The starting design is an antibody Fv set against a helical face of the bacterial addiction module toxin RelE and the strand beside it.

Target sequence: MWVLERSPFLDGKLKRLNKNHPAETKAMLENLDKYLKALNEGANPINIQAGWIHHEPDGIKALDQKGTKGKPAQTRLYIFPAESSRQLHVITAGDKSSQRTDIQESRDYIKPLKERKHGKTV

Starting design: VH: QVQLVQSGAEVKKPGSSVKVSCKASGGTFNNYAISWVRQAPGQGLEWMGRIIPGSGDTNYAQKFQGRVTITADKSTSTAYMELSSLRSEDTAVYYCARGGGGFLFFYSIFAYWGQGTLVTVSS VL: DIQMTQSPSSVSASVGDRVTITCRASQGMYTSLAWYQQTPGKAPKLLIYAASKLASGVPSRFSGSGSGTDFTLTISSLQPEDFATYYCQQFDWFGATFGPGTKVDIK

The predicted pose of the binder on its target:
Amino acid sequence: MWVLERSPFLDGKLKRLNKNHPAETKAMLENLDKYLKALNEGANPINIQAGWIHHEPDGIKALDQKGTKGKPAQTRLYIFPAESSRQLHVITAGDKSSQRTDIQESRDYIKPLKERKHGKTV
Amino acid sequence: QVQLVQSGAEVKKPGSSVKVSCKASGGTFNNYAISWVRQAPGQGLEWMGRIIPGSGDTNYAQKFQGRVTITADKSTSTAYMELSSLRSEDTAVYYCARGGGGFLFFYSIFAYWGQGTLVTVSS
Amino acid sequence: DIQMTQSPSSVSASVGDRVTITCRASQGMYTSLAWYQQTPGKAPKLLIYAASKLASGVPSRFSGSGSGTDFTLTISSLQPEDFATYYCQQFDWFGATFGPGTKVDIK
């Protein structure tokens, strides 16, 4: 089954986001629960499609705030499904103003995971 | 199939320390926070703190800051809670608890509980 | 820290009754709530998370509702195994706060 992995900077980012956008953060984590359930039911990551999933470069996915009532801020939770290890990495989170930085941080985080051939990482 | 098995009951004198163990099985140990929750006789539940075993990261309730130390041994999949400077009001059942996947993974919500360890503090 | 209250502190009820327990948090907005059941001598059991979602294996007679600071747990038709103490719990990223509990006793 798939195992969740947390990046070293995730919890700080999520705590800050939750303080400012608590309803949106709740919705994103409920969407993560749905995503993980689909993986554990045997879906390939490519086959998991929904309006709250955004595809970013290098196989990164961003789960958004859909499920929040009213006029929610645009927030995203950045994840990477590492198929070979069956690890779902939860990398970082942010709002609309930080998306470019969050995407780059996520790409930097996963670079060693995608290039690793002998368990050694730079 | 996640199981949390705790060490046995203890009787302690005031001013001493107690260290309770919690062995986890049936899942990945490193990524899931292990919390400690106590319950004095006839009283409610009280969260004490937690550790993320993979990183060693800890967080303690303000009431216990300075008296509680939570550690983890990744090689044995065992978390420990040590409470020092024991007083009679520390007499309680001490539980370890763990979250689940998805939503439960990030919040302090406890899907799995140990059987509890009675710690009695008496002169 | 967040303070939690529960009402009532206890209730006497009969099998088949509808029981409603309320929980109030001192702060809202980002707070999510869980409900636990505890029978004497046993560890708590998670019933409801995210205010309204049933945990695995929990009977459908249990339901949760509410948002912000005011939350309820409802048992639609009380069964003999439901006589227990019920705790609400506010949670955040790194900590948790439990309510004082509501005891549901047989009438």
């Amino acid at each position: 089954m798939w195992v969740l992995e947390r990046s070293p900077f995730l919890d700080g980012k999520l705590k800050r986001l939750n303080k400012n956008h608590p309803a949106e953060t709740k919705a994103m984590l409920e969407n993560l629960d749905k995503y993980l359930k689909a993986l554990n039911e045997g879906a390939n990551p490519i086959n998991i499609q929904a309006g709250w999933i955004h595809h970013e470069p290098d196989g990164i996915k961003a789960l958004d705030q859909k499920g929040t009532k009213g006029k929610p801020a645009q927030t995203r939770l950045y994840i990477f499904p590492a198929e070979s290890s069956r690890q779902l990495h939860v990398i970082t989170a942010g709002d609309k103003s930080s998306q470019r930085t969050d995407i780059q941080e996520s790409r930097d985080y996963i670079k060693p995971l995608k290039e690793r051939k002998h368990g050694k990482t730079v | 199939q996640v199981q949390l098995v705790q060490s046995g009951a203890e009787v302690k004198k005031p001013g001493s320390s107690v260290k309770v163990s919690c062995k986890a099985s049936g899942g990945t140990f490193n990524n899931y926070a292990i919390s400690w929750v106590r319950q004095a006789p006839g009283q409610g539940l009280e969260w004490m703190g937690r550790i993320i075993p993979g990183s060693g990261d800890t967080n303690y309730a303000q009431k216990f800051q300075g008296r509680v130390t939570i550690t983890a041994d990744k090689s044995t999949s065992t978390a420990y809670m040590e409470l020092s400077s024991l007083r009679s009001e520390d007499t309680a059942v001490y539980y370890c608890a763990r979250g689940g996947g998805g939503f439960l993974f990030f919040y302090s919500i406890f899907a799995y509980w140990g059987q509890g360890t009675l710690v009695t503090v008496s002169s | 820290d967040i303070q939690m209250t529960q009402s009532p502190s206890s209730v006497s009820a009969s099998v088949g009754d509808r029981v409603t327990i309320t929980c109030r948090a001192s702060q809202g907005m980002y707070t999510s709530l869980a409900w636990y059941q505890q029978t004497p001598g046993k560890a708590p059991k998670l019933l409801i998370y995210a205010a309204s979602k049933l945990a695995s294996g929990v009977p459908s007679r249990f339901s949760g509702s509410g948002s912000g600071t005011d939350f309820t747990l409802t048992i639609s038709s009380l069964q003999p195994e439901d006589f227990a103490t019920y705790y609400c719990q506010q949670f955040d990223w790194f900590g948790a706060t439990f309510g004082p509990g509501t005891k549901v006793d047989i009438k």

Residues are numbered sequentially along each chain. Binder residues are marked VH or VL, and unmarked ones belong to the target. All structures and binding outcomes here are predictions, with no laboratory measurements behind them.

In CDR-H3, VH Phe106 rests against Arg6 and a hydrophobic patch of Leu10, Leu14, Leu29, Leu32 and Val90. VH Asn31 hydrogen-bonds to the strand running from Leu4 to Arg6, while CDR-L3 lies along the helices.

## VL position 53

Q: VL Lys53, in CDR-L2, leans on Glu30. What does VL Lys53Asn do?

A: Predicted affinity is about the same, so the swap is not kept. The asparagine only grazes Glu30, suggesting that the lysine's charge and reach add little.

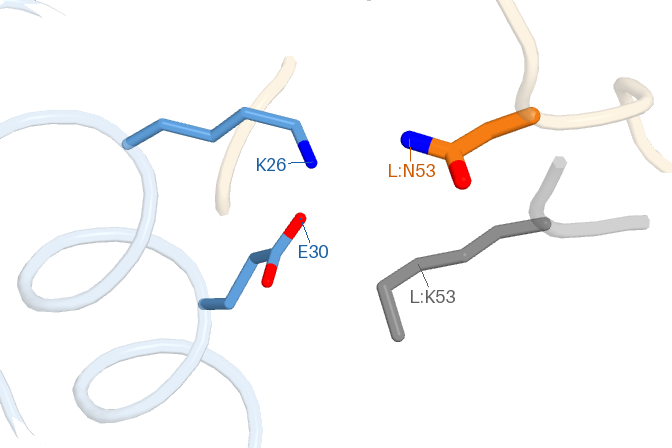
VL Lys53Asn near Lys26 and Glu30, with the old side chain gray, the new one orange and target residues blue. Dashes in these pictures mark polar contacts in a single prediction; the text goes by what most predictions agree on, which may be fewer bonds.

## Aromatics in the CDR3 loops

Q: VH Phe106 covers the hydrophobic patch. VH Tyr107 and VL Trp93 both touch Leu29 and hydrogen-bond to Asn18 and Asp11, respectively. How does VH Phe106Ala/Tyr107Gly with VL Trp93Gly fare?

A: It underperforms badly in silico and has no reliable pose. Removing so much nonpolar surface probably hollows out the interface, though no single swap can be blamed.

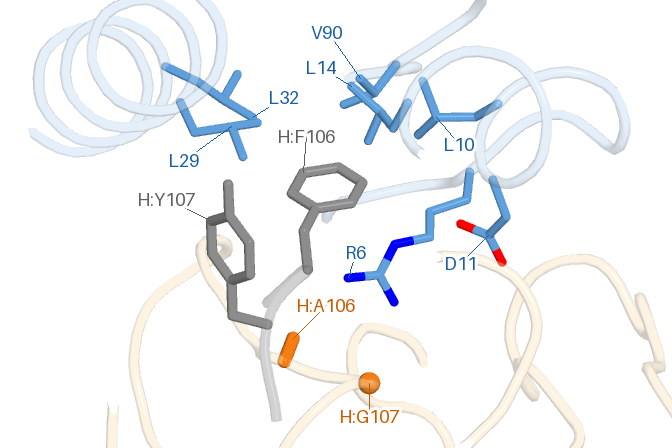
VH Phe106Ala/Tyr107Gly beside Leu10, Leu14, Leu29, Leu32 and Val90.

## Swaps across both chains

Q: VH Asn59 has no steady contact, VL Tyr30 touches Pro22, and VL Trp93 meets Asp11, Leu14 and Leu29. What follows from VH Asn59Asp with VL Tyr30Phe/Trp93Leu?

A: Predicted binding is stronger, and this becomes the running best. VH Asp59 forms a salt bridge with Lys15, while VL Phe30 just brushes Lys26. VL Leu93 gives up the Asp11 hydrogen bond and sits against Leu14, Asn18 and Leu29, and VH Phe103 loses touch with Leu29. The new charge pair and the leucine's fit may both help, but their effects cannot be separated.

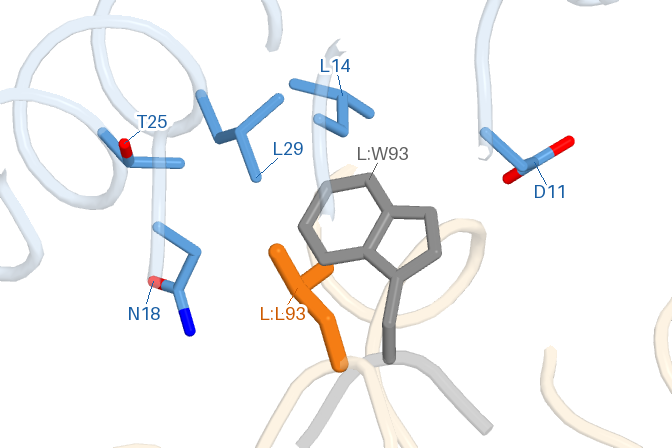
VL Trp93Leu among Asp11, Leu14, Asn18, Thr25 and Leu29.

## Phenylalanine at VH 52

Q: In the running best, VH Ile52 of CDR-H2 lies against Arg6 and Asp11. What about VH Ile52Phe?

A: Predicted affinity decreases, and isoleucine stays. The ring touches the same residues and VH Phe105 gains a backbone hydrogen bond to Arg6, but VH Asp57 loses a salt bridge with Lys15. The different shape may nudge the loop.

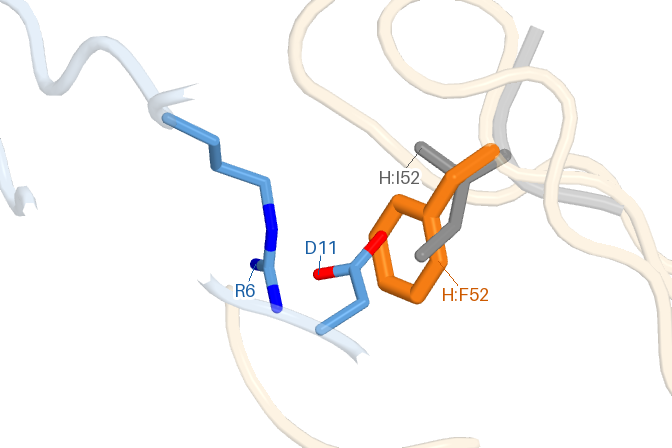
VH Ile52Phe next to Arg6 and Asp11.

## Tyrosine at VH 57

Q: VH Asp57, also in CDR-H2, pairs with Lys15. What happens with VH Asp57Tyr?

A: The modelled interaction gets stronger, giving a new running best. The tyrosine lies over Asp11 and Gly12, where glycine's lack of a side chain plausibly leaves room for a ring. That packing seems to outweigh both the lost salt bridge and a new approach between the like charges of VH Arg50 and Arg6.

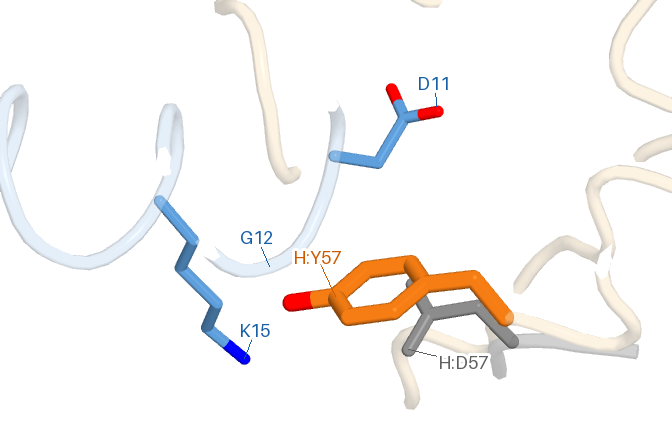
VH Asp57Tyr with Asp11, Gly12 and Lys15.

## Histidine at VH 103

Q: VH Phe103, in CDR-H3, now touches Asp33 and hydrogen-bonds to it through its backbone. How does VH Phe103His compare?

A: Predicted binding hardly changes, and the running best stands. Histidine still touches Asp33, without the hydrogen bond, so this spot appears to tolerate a more polar ring.

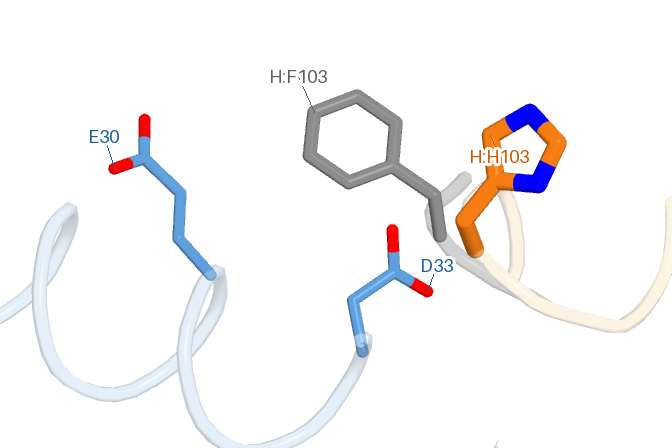
VH Phe103His near Glu30 and Asp33.

## Tyrosine at VH 52

Q: VH Ile52 still contacts Arg6 and Asp11. What does VH Ile52Tyr bring?

A: Predicted affinity is much lower, so the swap is dropped. Tyrosine keeps both contacts, and VH Arg50 even moves clear of Arg6. The contacts do not explain the loss.

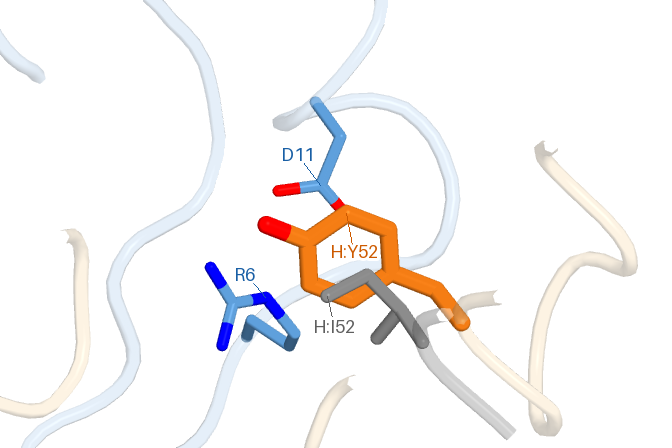
VH Ile52Tyr beside Arg6 and Asp11.

## Arginine at VH 57

Q: VH Tyr57 covers Asp11 and Gly12. How does VH Tyr57Arg do?

A: The modelled interaction gets far weaker, with no dependable pose, and tyrosine remains. Arginine could in principle pair with Asp11, but it probably sacrifices the ring's packing while bringing positive charge near Lys15.

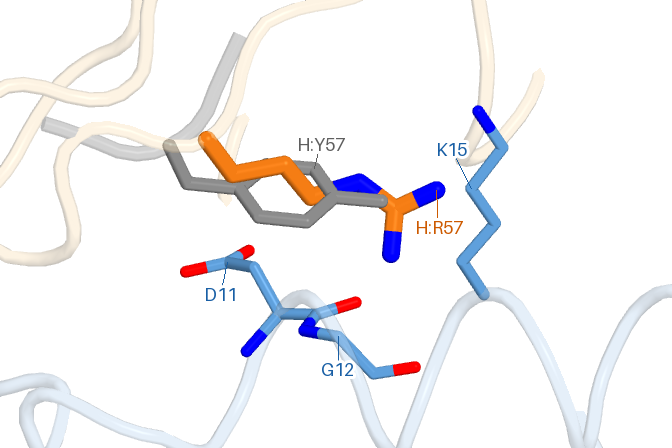
VH Tyr57Arg overlaid on the earlier design's pose, with Asp11, Gly12 and Lys15.

## Glutamine at VH 52

Q: Arg6 and Asp11, the residues VH Ile52 touches, are both charged. What comes of the polar swap VH Ile52Gln?

A: Predicted affinity falls sharply, and the variant is set aside. Glutamine touches the same pair, but VH Asn31 loses its hydrogen bonds to the backbone of Leu4 and Arg6, along with its contact with Glu5. Isoleucine may help position the neighboring loop.

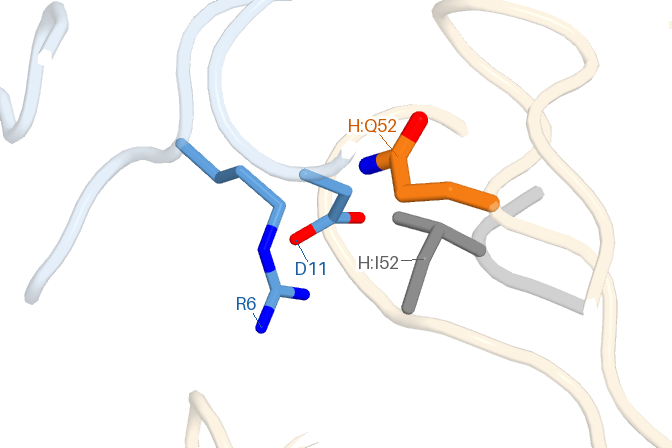
VH Ile52Gln alongside Arg6 and Asp11.

## Leucine at VH 52

Q: VH Ile52Leu puts an isomer of isoleucine against Arg6 and Asp11. What is the result?

A: This variant heavily underperforms in silico and is not kept. The local contacts persist, and VL Phe94 loses touch with Asn18, which hardly explains so large a drop. Since Phe, Tyr, Gln and Leu all fall short, the site probably depends on isoleucine's compact, beta-branched shape.

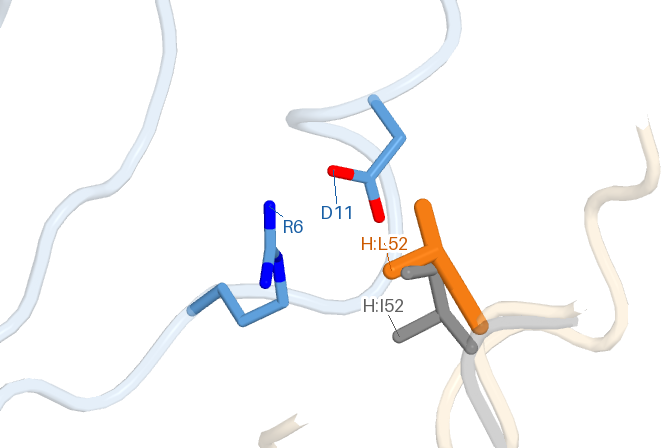
VH Ile52Leu against Arg6 and Asp11.

## VH position 33

Q: VH Ala33, in CDR-H1, scarcely reaches Arg6. What does VH Ala33Tyr change?

A: Predicted affinity increases, making this the running best. Tyrosine is long enough to hydrogen-bond to Asp11, and VH Arg50 no longer sits close to Arg6. These gains likely outweigh the contacts VH Phe106 loses with Arg6 and Leu10.

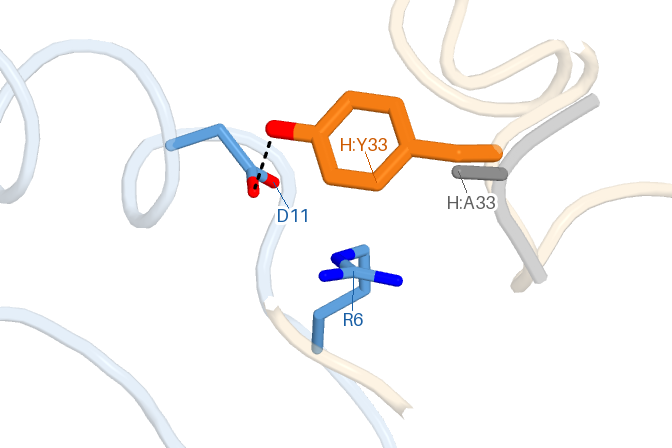
VH Ala33Tyr near Arg6 and Asp11.

## Swaps in three loops

Q: VH Tyr33 bonds to Asp11, VH Phe105 lies along Leu4, Glu5 and Arg6, and VL Leu93 touches Asn18 and Leu29. How does VH Tyr33Val/Phe105Leu with VL Leu93Tyr fare?

A: Predicted binding is far weaker, no convincing pose emerges, and none of the swaps is kept. Valine cannot make the Asp11 hydrogen bond, and tyrosine may crowd the helices, but the cause cannot be pinned on one swap.

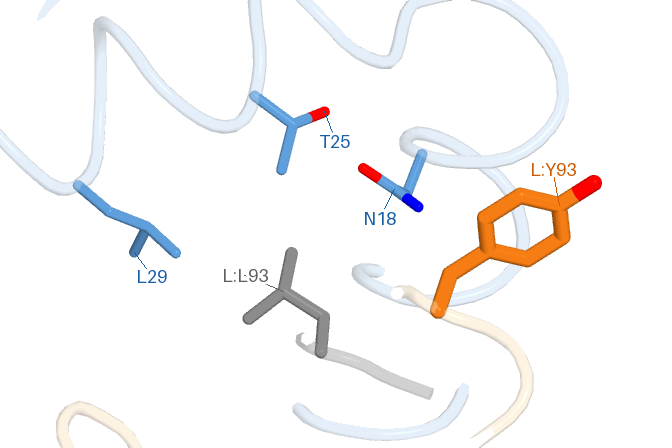
VL Leu93Tyr overlaid on the earlier design's pose, with Asn18, Thr25 and Leu29.

## Asparagine at VH 57

Q: With VH Tyr57 resting on Asp11 and Gly12, what does VH Tyr57Asn do?

A: Predicted affinity drops steeply, so the running best holds. Asparagine makes no lasting contact. VH Ser55 leaves Pro8, VH Asn31 trades its bonds to the target backbone for one to Glu5, and VH Arg50 approaches the like-charged Lys15. Although VH Phe103 picks up Glu30, the interface seems to slip without the ring.

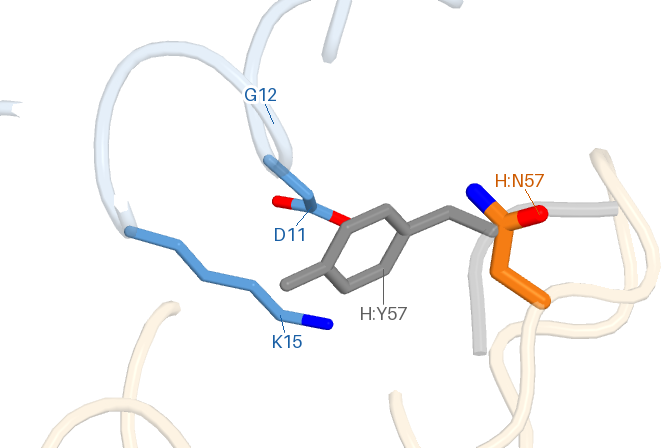
VH Tyr57Asn beside Asp11, Gly12 and Lys15.

## VH positions 103 and 105

Q: VH Phe103 now only skims Asp33, while VH Phe105 lines Leu4 to Arg6, with a backbone hydrogen bond to Arg6. What about VH Phe103Leu/Phe105Met?

A: The variant outperforms the running best in silico and replaces it. VH Leu103 meets Leu29 and Asp33, and VH Met105 keeps the Leu4 contact and the backbone bond. VH Asn31 and VH Phe106 both gain packing against Arg6. Slimmer nonpolar side chains may let the loop settle better, though neither swap is tested alone.

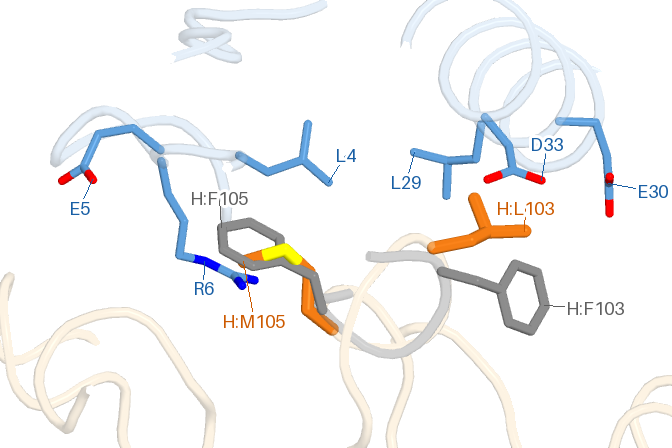
VH Phe103Leu/Phe105Met with Leu4, Arg6, Leu29 and Asp33.

## Threonine at VH 57

Q: VH Tyr57 continues to cover Asp11 and Gly12. How does VH Tyr57Thr compare?

A: Predicted binding is much weaker, and tyrosine is retained. Threonine finds no stable contact, probably because it is too short to cover this surface.

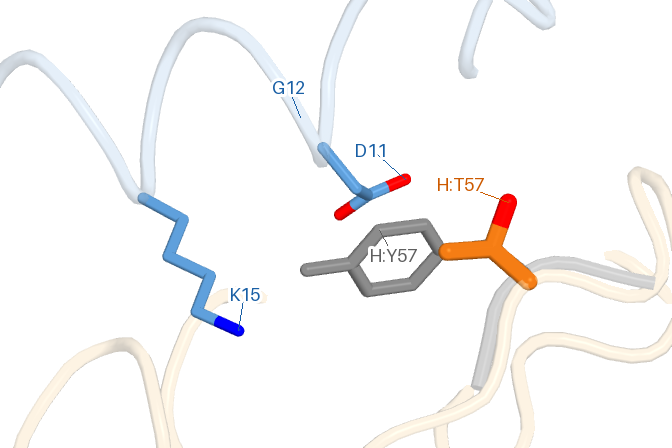
VH Tyr57Thr near Asp11, Gly12 and Lys15.

## What the predictions favor

The best design overall carries VH Ala33Tyr/Asp57Tyr/Asn59Asp/Phe103Leu/Phe105Met and VL Tyr30Phe/Trp93Leu. Its predicted affinity is far higher than the starting design's, and its interface is modelled with confidence.

Final design: VH: QVQLVQSGAEVKKPGSSVKVSCKASGGTFNNYYISWVRQAPGQGLEWMGRIIPGSGYTDYAQKFQGRVTITADKSTSTAYMELSSLRSEDTAVYYCARGGGGLLMFYSIFAYWGQGTLVTVSS VL: DIQMTQSPSSVSASVGDRVTITCRASQGMFTSLAWYQQTPGKAPKLLIYAASKLASGVPSRFSGSGSGTDFTLTISSLQPEDFATYYCQQFDLFGATFGPGTKVDIK

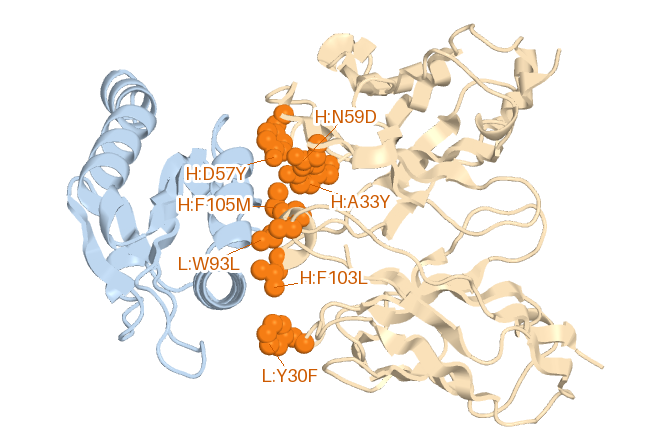
The whole final complex, with the target pale blue, the binder pale orange and side chains that differ from the start as orange spheres.

The predictions favor a nonpolar center, with VH Phe106 on the leucine-rich patch. Around it, leucines at VH 103 and VL 93 meet Leu29, and VH Met105 meets Leu4, although these arrived in combined swaps.

The best-supported choices cluster around Asp11: tyrosine at VH 33 to hydrogen-bond to it, tyrosine at VH 57 to cover it and Gly12, and isoleucine at VH 52 against nearby Arg6. The favored design also has VH Asn31 bonded to the strand's backbone, and the acidic VH Asp59 and VL Asp92 paired with Lys15 and Lys26.

The predictions argue against replacing VH Ile52, even with leucine, against small polar or positive side chains at VH 57, and against stripping the central aromatics together.